Engineering a nanobody against a DUF6522 family protein

An exposed strand edge beside a hydrophobic patch poses a double problem: a binder must satisfy the strand's backbone hydrogen bonds while fitting side chains against the neighboring surface. Such a site, bordered by an arginine-bearing helix, was the target here, on a DUF6522 family protein from Roseobacteraceae. All structures and effects on binding were computational calls, drawn from how a prediction model rated each interface, and none was measured.

Target sequence: MKLSLANGQVTVDGADLAPLLAMEPDGLRRKMRDGDVRILSETGEGDDAGRQRVTFWTKQWRVRLTCDAEGVVVKQSRARIGP

Starting nanobody: QVQLQESGGGLVQAGGSLRLSCAASERTLSISATGWFRQGPGKEREFAAAIRWSDGSTYYADSVKGRFTISRDNDKNTVYLQMNSLKPDDTAVYYCAAEEVYDLGGGPAIIIVFYWGQGTQVTVSS

The predicted pose of the binder on its target:
Amino acid sequence: MKLSLANGQVTVDGADLAPLLAMEPDGLRRKMRDGDVRILSETGEGDDAGRQRVTFWTKQWRVRLTCDAEGVVVKQSRARIGP
Amino acid sequence: QVQLQESGGGLVQAGGSLRLSCAASERTLSISATGWFRQGPGKEREFAAAIRWSDGSTYYADSVKGRFTISRDNDKNTVYLQMNSLKPDDTAVYYCAAEEVYDLGGGPAIIIVFYWGQGTQVTVSS
């Protein structure tokens, strides 16, 4: 999985993200518009300089993607956090 | 299902201008933002510009700032990309994209693309 990084913007294809959150793309889009998906973006420091980490939360899942400076995902974690 | 129809592509000489249009289908779906990505020969698809429907906020890649202008017509569900001072490096297939945009204060914006158009070819000759 590869993210697009350009001019301080990170682009993720919804078709790639939605399965990680156990839903269809249209369902994910609706949840995002309804404010039911939380997003956190973090820039790496020190030994992690040049990396970007993006975390997505729904009621059921936390998905965390860490990518290098080229947008290649080098770490991916997924945790169930609700029913 | 949202369908996006691009138009306005073509062949133009360097220094010229083109205006691309992206019309959303007649289906009534709320779209947070609409934008343009492009893919040049041998390159990955890259972000070019986007506009938020609610407040008209715009976002541009550095490579097109000052030359490209994105705008919207809420009544026609249509987004326009005015491309001026075109260069051969602007040659690409331009894709309309329907997306959600998160503008994280102090951090990079996050773009999630949900629908892609079919693409329209823009060719800039020297």

Residues are numbered sequentially along each chain, without an antibody numbering scheme. In the starting model, binder CDR3 residues A109, I111 and V113 paired backbone to backbone with the target segment from G8 to G14. Between and after them, binder I110, I112 and F114 reached into the hydrophobic patch. Each mutant was built from, and compared with, the best design so far, called the reference.

Mutant 1. S30->Y was likely a wash for predicted binding. In CDR1, serine had hydrogen-bonded to target R33 and, through its backbone, to target R29. Tyrosine kept only the backbone bond, suggesting that the link to R33 contributed little. The reference stayed.

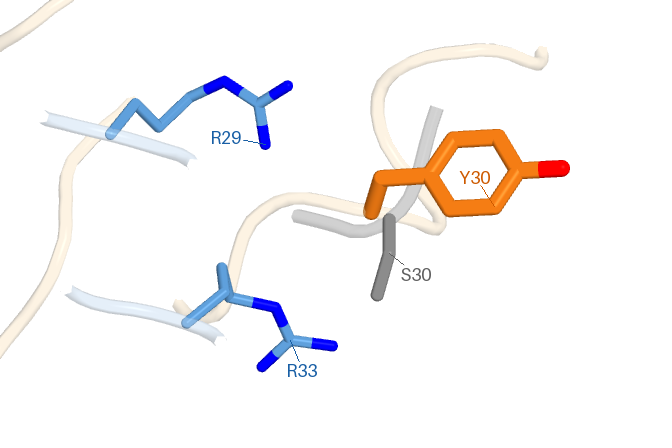
Binder edit S30->Y near target R29 and R33, with the old side chain gray, the new one orange and target residues blue. The close-ups each come from a single predicted structure, whose polar contacts are dashed; only those that persist from model to model count as bonds in the text.

Mutant 2. Introduced into this binder, S32->I + I112->T was a predicted setback and was dropped. Binder position 32, in CDR1, made no lasting contact in either form. I112 had nestled among target V12, L17, M32 and F56. The smaller, polar threonine instead touched target T11 and bonded to the V10 and V12 backbone, as its neighbor I111 had done. The pose moved, and framework contacts with target K2, Q9 and T11 gave way to others with R29 and R33. Losing a hydrophobic anchor may have let the strand slip out of register.

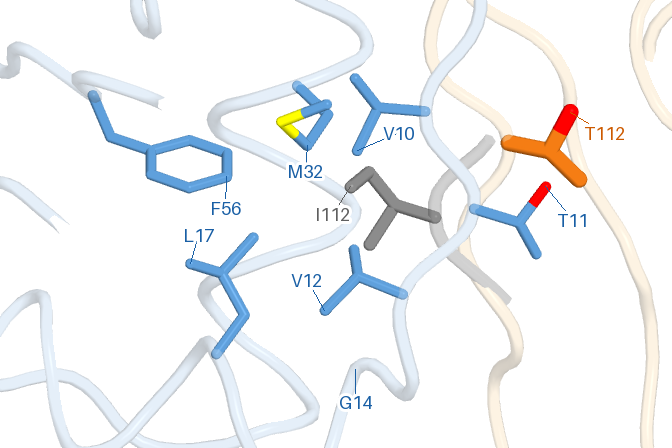
Binder edit I112->T with target V10, T11, V12, L17, M32 and F56.

Mutant 3. V113->L + F114->L was expected to weaken the complex severely and was discarded. V113 had paired with the backbone of target V12 and G14, while F114 had lain among target G14, P25, L28, R29 and M32. The model could not place the mutant reliably. Both edits preserved hydrophobic character, so shape probably mattered, but their effects could not be separated.

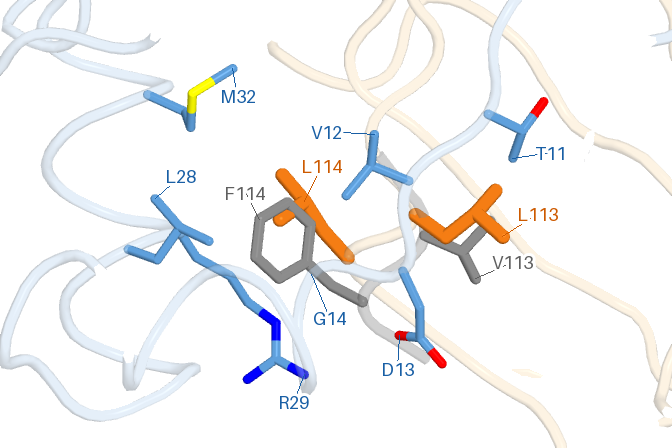
Binder edits V113->L + F114->L with target V12, G14, L28, R29 and M32.

Mutant 4. I112->R + F114->D was likely a major setback for modelled binding and was also discarded. No trustworthy pose emerged. Both original side chains had met target M32 and its nonpolar neighbors, where charged groups would presumably shed water with little compensation.

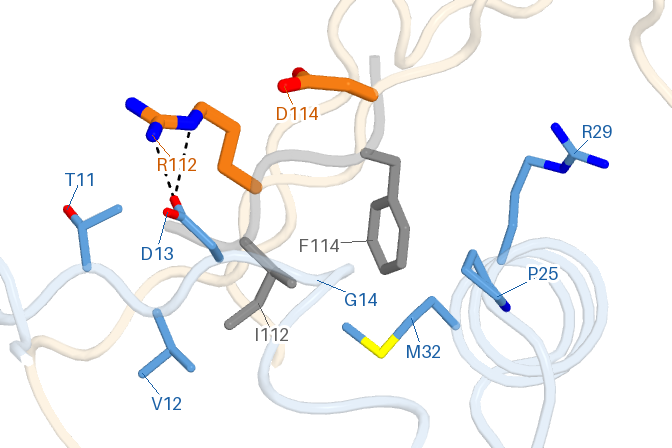
Binder edits I112->R + F114->D with target V12, G14, P25, R29 and M32.

Mutant 5. In this binder, L29->N + Y102->L was a neutral change for predicted binding, leaving the reference in place. In CDR1, L29 had only grazed target R29, whereas asparagine made a backbone hydrogen bond to target R33. In CDR3, leucine kept the tyrosine's contacts with target M32 and I39 but lost its hydrogen bond to the M32 backbone. Nonpolar contact may have sufficed there, or the edits may have offset each other.

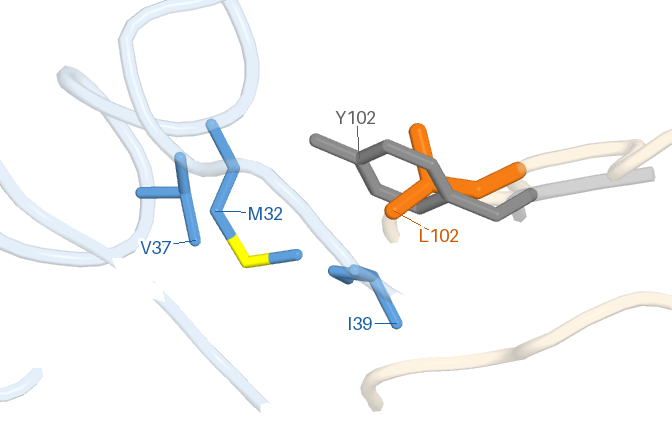
Binder edit Y102->L with target M32, V37 and I39.

Mutant 6. F114->V was expected to leave the complex essentially unchanged and was not adopted. Valine retained target R29 but no longer reached G14, P25, L28 or M32. Elsewhere, binder L104 and I110 gained contacts with target I39 and V54, respectively, while some framework contacts lapsed. The aromatic ring thus appeared dispensable despite its broad footprint.

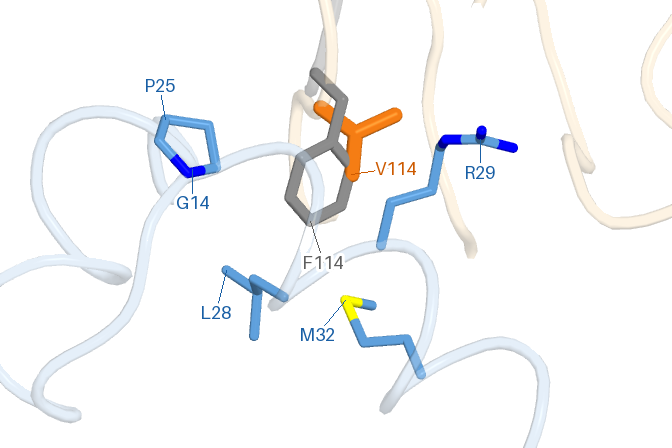
Binder edit F114->V with target G14, P25, L28, R29 and M32.

Mutant 7. S30->E + Y115->K was likely a wash for computed binding, and the reference held. Glutamate kept the backbone bond to target R29 but formed no salt bridge with either nearby arginine. At the end of CDR3, lysine gave up the tyrosine's hydrogen bond to target D26 and its contact with R29. These peripheral interactions seemed to carry little weight.

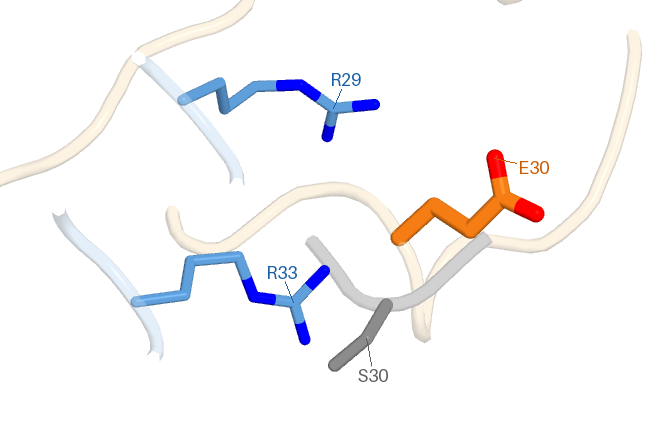
Binder edit S30->E with target R29 and R33.

Mutant 8. Introduced into this binder, I110->V + I111->E was a large predicted setback and was rejected. I110 had touched target V10, I39 and S41, and I111 had rested against target T11 while pairing with V10 and V12. The mutant had no dependable placement. Shortening one hydrophobic side chain and replacing the next with glutamate, a poorer strand former, could each have undermined the pairing.

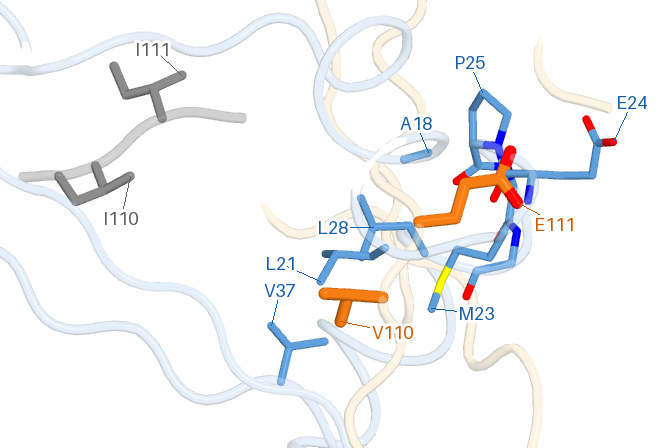
Binder edits I110->V + I111->E, laid onto the earlier design's pose, with target residues including A18, L21, P25 and L28.

Mutant 9. P108->Q was expected to strengthen the complex and became the reference. Both residues touched target G8, just ahead of the paired strand. Binder S30 gained a backbone bond to target R33 and binder Y102 reached target R38, while contacts with target S41 and F56 were lost. These exchanges did not clearly explain the gain. Removing proline's ring may have let the loop approach the strand more comfortably.

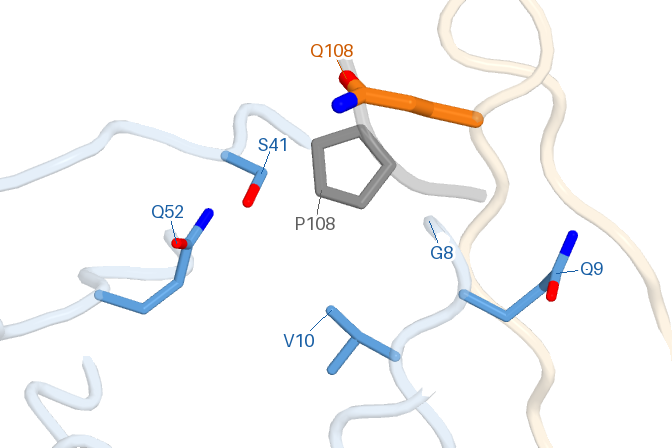
Binder edit P108->Q with target G8, Q9, V10, S41 and Q52.

Mutant 10. T34->M + I111->F was likely an improvement in modelled binding, and both edits were carried forward. Position 34, in CDR1, stayed off the target. Phenylalanine preserved the backbone bonds to target V10 and V12 and the contact with T11, though not isoleucine's contact with Q9. Binder E100 gained a salt bridge with target R29, and binder F47 and Y59 met target A6 and Q9, respectively. An aromatic ring can lie well across a strand's face, but neither edit could be credited alone.

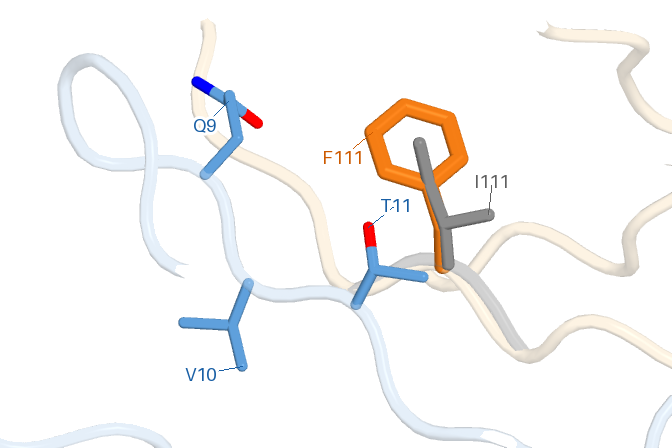
Binder edit I111->F with target Q9, V10 and T11.

Mutant 11. In this binder, L29->I + A109->V was neutral for predicted binding and was not kept. Isoleucine lost the backbone bond to target R33 that L29 made in the current reference. Valine traded alanine's bond to target Q9 for backbone pairing with G8 and V10, and also leaned against Q9. The start of the strand apparently had room for a branched side chain.

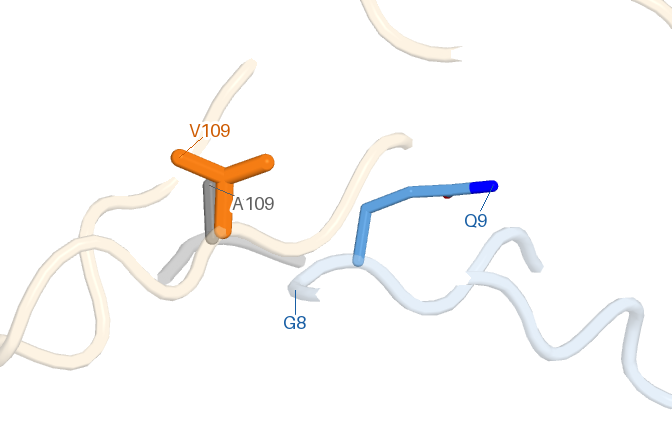
Binder edit A109->V with target G8 and Q9.

Mutant 12. Q108->P + F111->P was expected to weaken the complex drastically and was discarded. No reliable pose was found. Q108 had only brushed target G8 and Q9, and proline there had been compatible with the starting complex. Suspicion therefore fell mainly on position 111, where proline lacked the amide hydrogen needed to sustain the pairing with target V10 and V12.

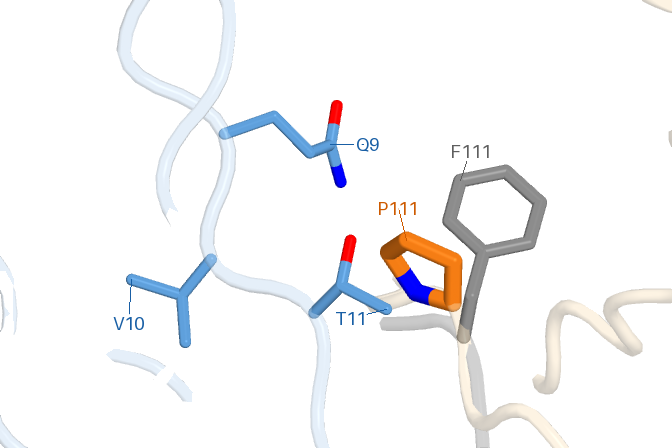
Binder edit F111->P with target Q9, V10 and T11.

Mutant 13. S30->G + V113->L was likely a major setback for computed binding, so the reference stayed. Glycine kept the backbone bond to target R29 but lost that to R33. Leucine maintained the pairing with target V12 and G14 and added contact with T11, so the contacts hardly explained the drop. Position 30 had tolerated other residues, whereas V113->L had also appeared in mutant 3, making it the likelier, though unproven, cause.

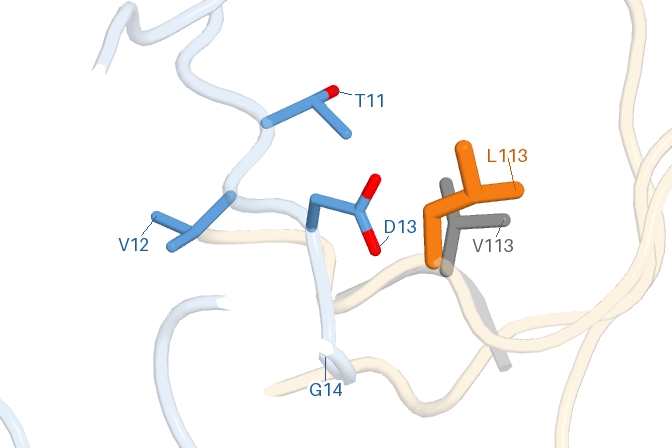
Binder edit V113->L with target T11, V12, D13 and G14.

Mutant 14. Introduced into this binder, E99->I + Y115->W was a predicted improvement and became the reference. Position 99, at the base of CDR3, had no persistent target contact before or after. Tryptophan still lay against target R29 but lacked the hydrogen bond that tyrosine had made to it. Binder D62 and Q108 gained contacts with target N7 and G8, while the E100 salt bridge disappeared. A broad indole suits an arginine side chain, and isoleucine may have steadied the loop, but the contributions were not separable.

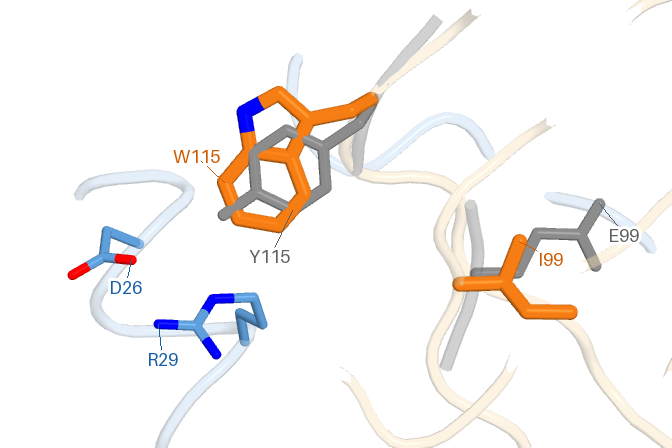
Binder edits E99->I + Y115->W with target D26 and R29.

Mutant 15. V113->Y was expected to weaken the complex greatly and was rejected. Tyrosine kept the backbone bonds to target V12 and G14 and spread over T11, V12 and D13. However, binder I112 lost target V12, and framework E44 and D62 lost interactions with target K2 and N7. This single edit suggested, consistent with the leucine mutants, that extra bulk at position 113 disturbed the seating of the strand.

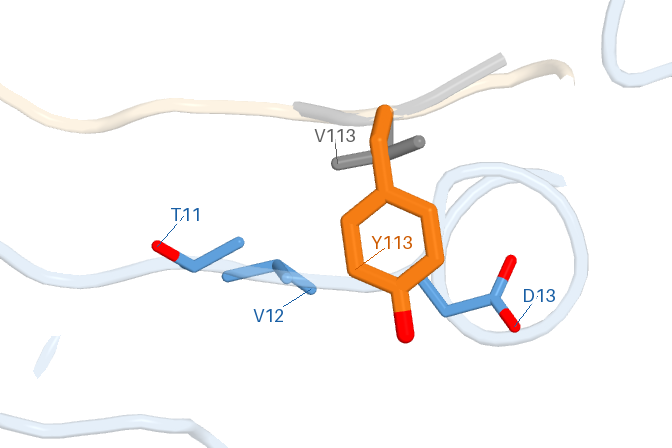
Binder edit V113->Y with target T11, V12 and D13.

Mutant 16. A109->T was likely a wash for predicted binding and was not adopted. Threonine extended alanine's backbone pairing with target V10 to include G8, while binder G107 lost its bond to target Q9. As with valine, a branched residue seemed to fit without a net benefit.

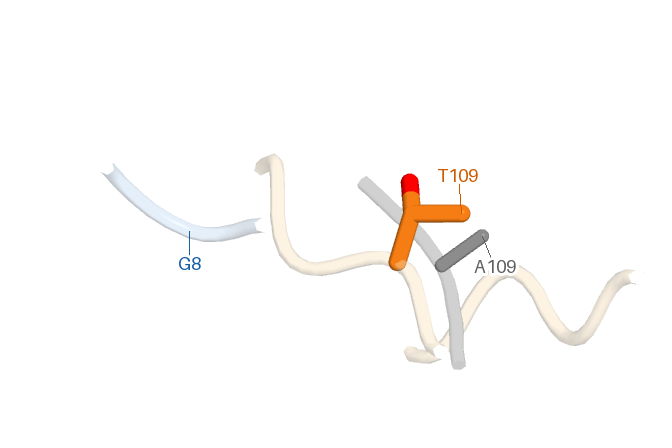
Binder edit A109->T with target G8.

Mutant 17. In this binder, Y59->F was neutral for modelled binding, and the reference stood. This CDR2 residue only skimmed target Q9 in either form, so its hydroxyl apparently added little.

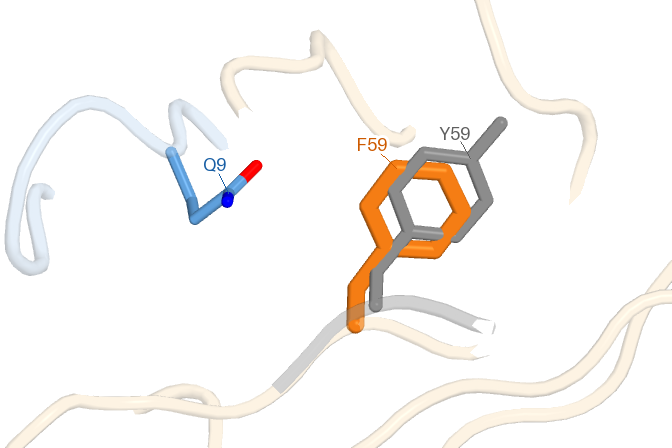
Binder edit Y59->F with target Q9.

The best design was mutant 14, carrying T34->M + E99->I + P108->Q + I111->F + Y115->W. Its interface was modelled with confidence, and its predicted binding was far better than that of the starting nanobody.

Final sequence: QVQLQESGGGLVQAGGSLRLSCAASERTLSISAMGWFRQGPGKEREFAAAIRWSDGSTYYADSVKGRFTISRDNDKNTVYLQMNSLKPDDTAVYYCAAIEVYDLGGGQAIFIVFWWGQGTQVTVSS

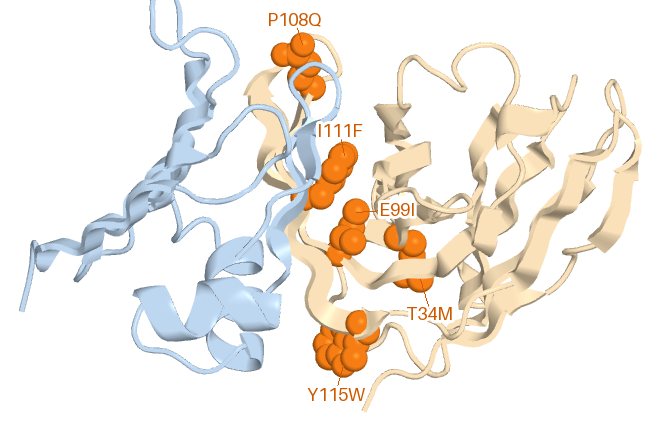
The final complex, with the target pale blue, the binder pale orange and side chains that differ from the start shown as orange spheres.

For this target, the predictions favored a CDR3 strand whose positions 109, 111 and 113 paired with the backbone of target V10, V12 and G14. They favored isoleucines at binder 110 and 112, facing target V10, V12, M32 and I39, a hydrophobic residue such as phenylalanine at 111, and a compact valine at 113. Position 114 accepted phenylalanine or valine, and 109 accepted alanine, valine or threonine. Glutamine outperformed proline at 108, while tryptophan at 115, against target R29, helped only as far as its pairing with isoleucine at 99 could show. Binder framework F37, E44, F47 and D62 supported the strand through target T11, K2, Q9 and N7, respectively.

The predictions argued against larger side chains at 113 and, on the evidence of paired edits, against proline at 111 and charged or polar replacements at 110's neighbors along the strand, namely 111, 112 and 114. Edits at binder 29, 30, 59 and 102 brought no gain, and added contacts alone were a poor guide to predicted binding.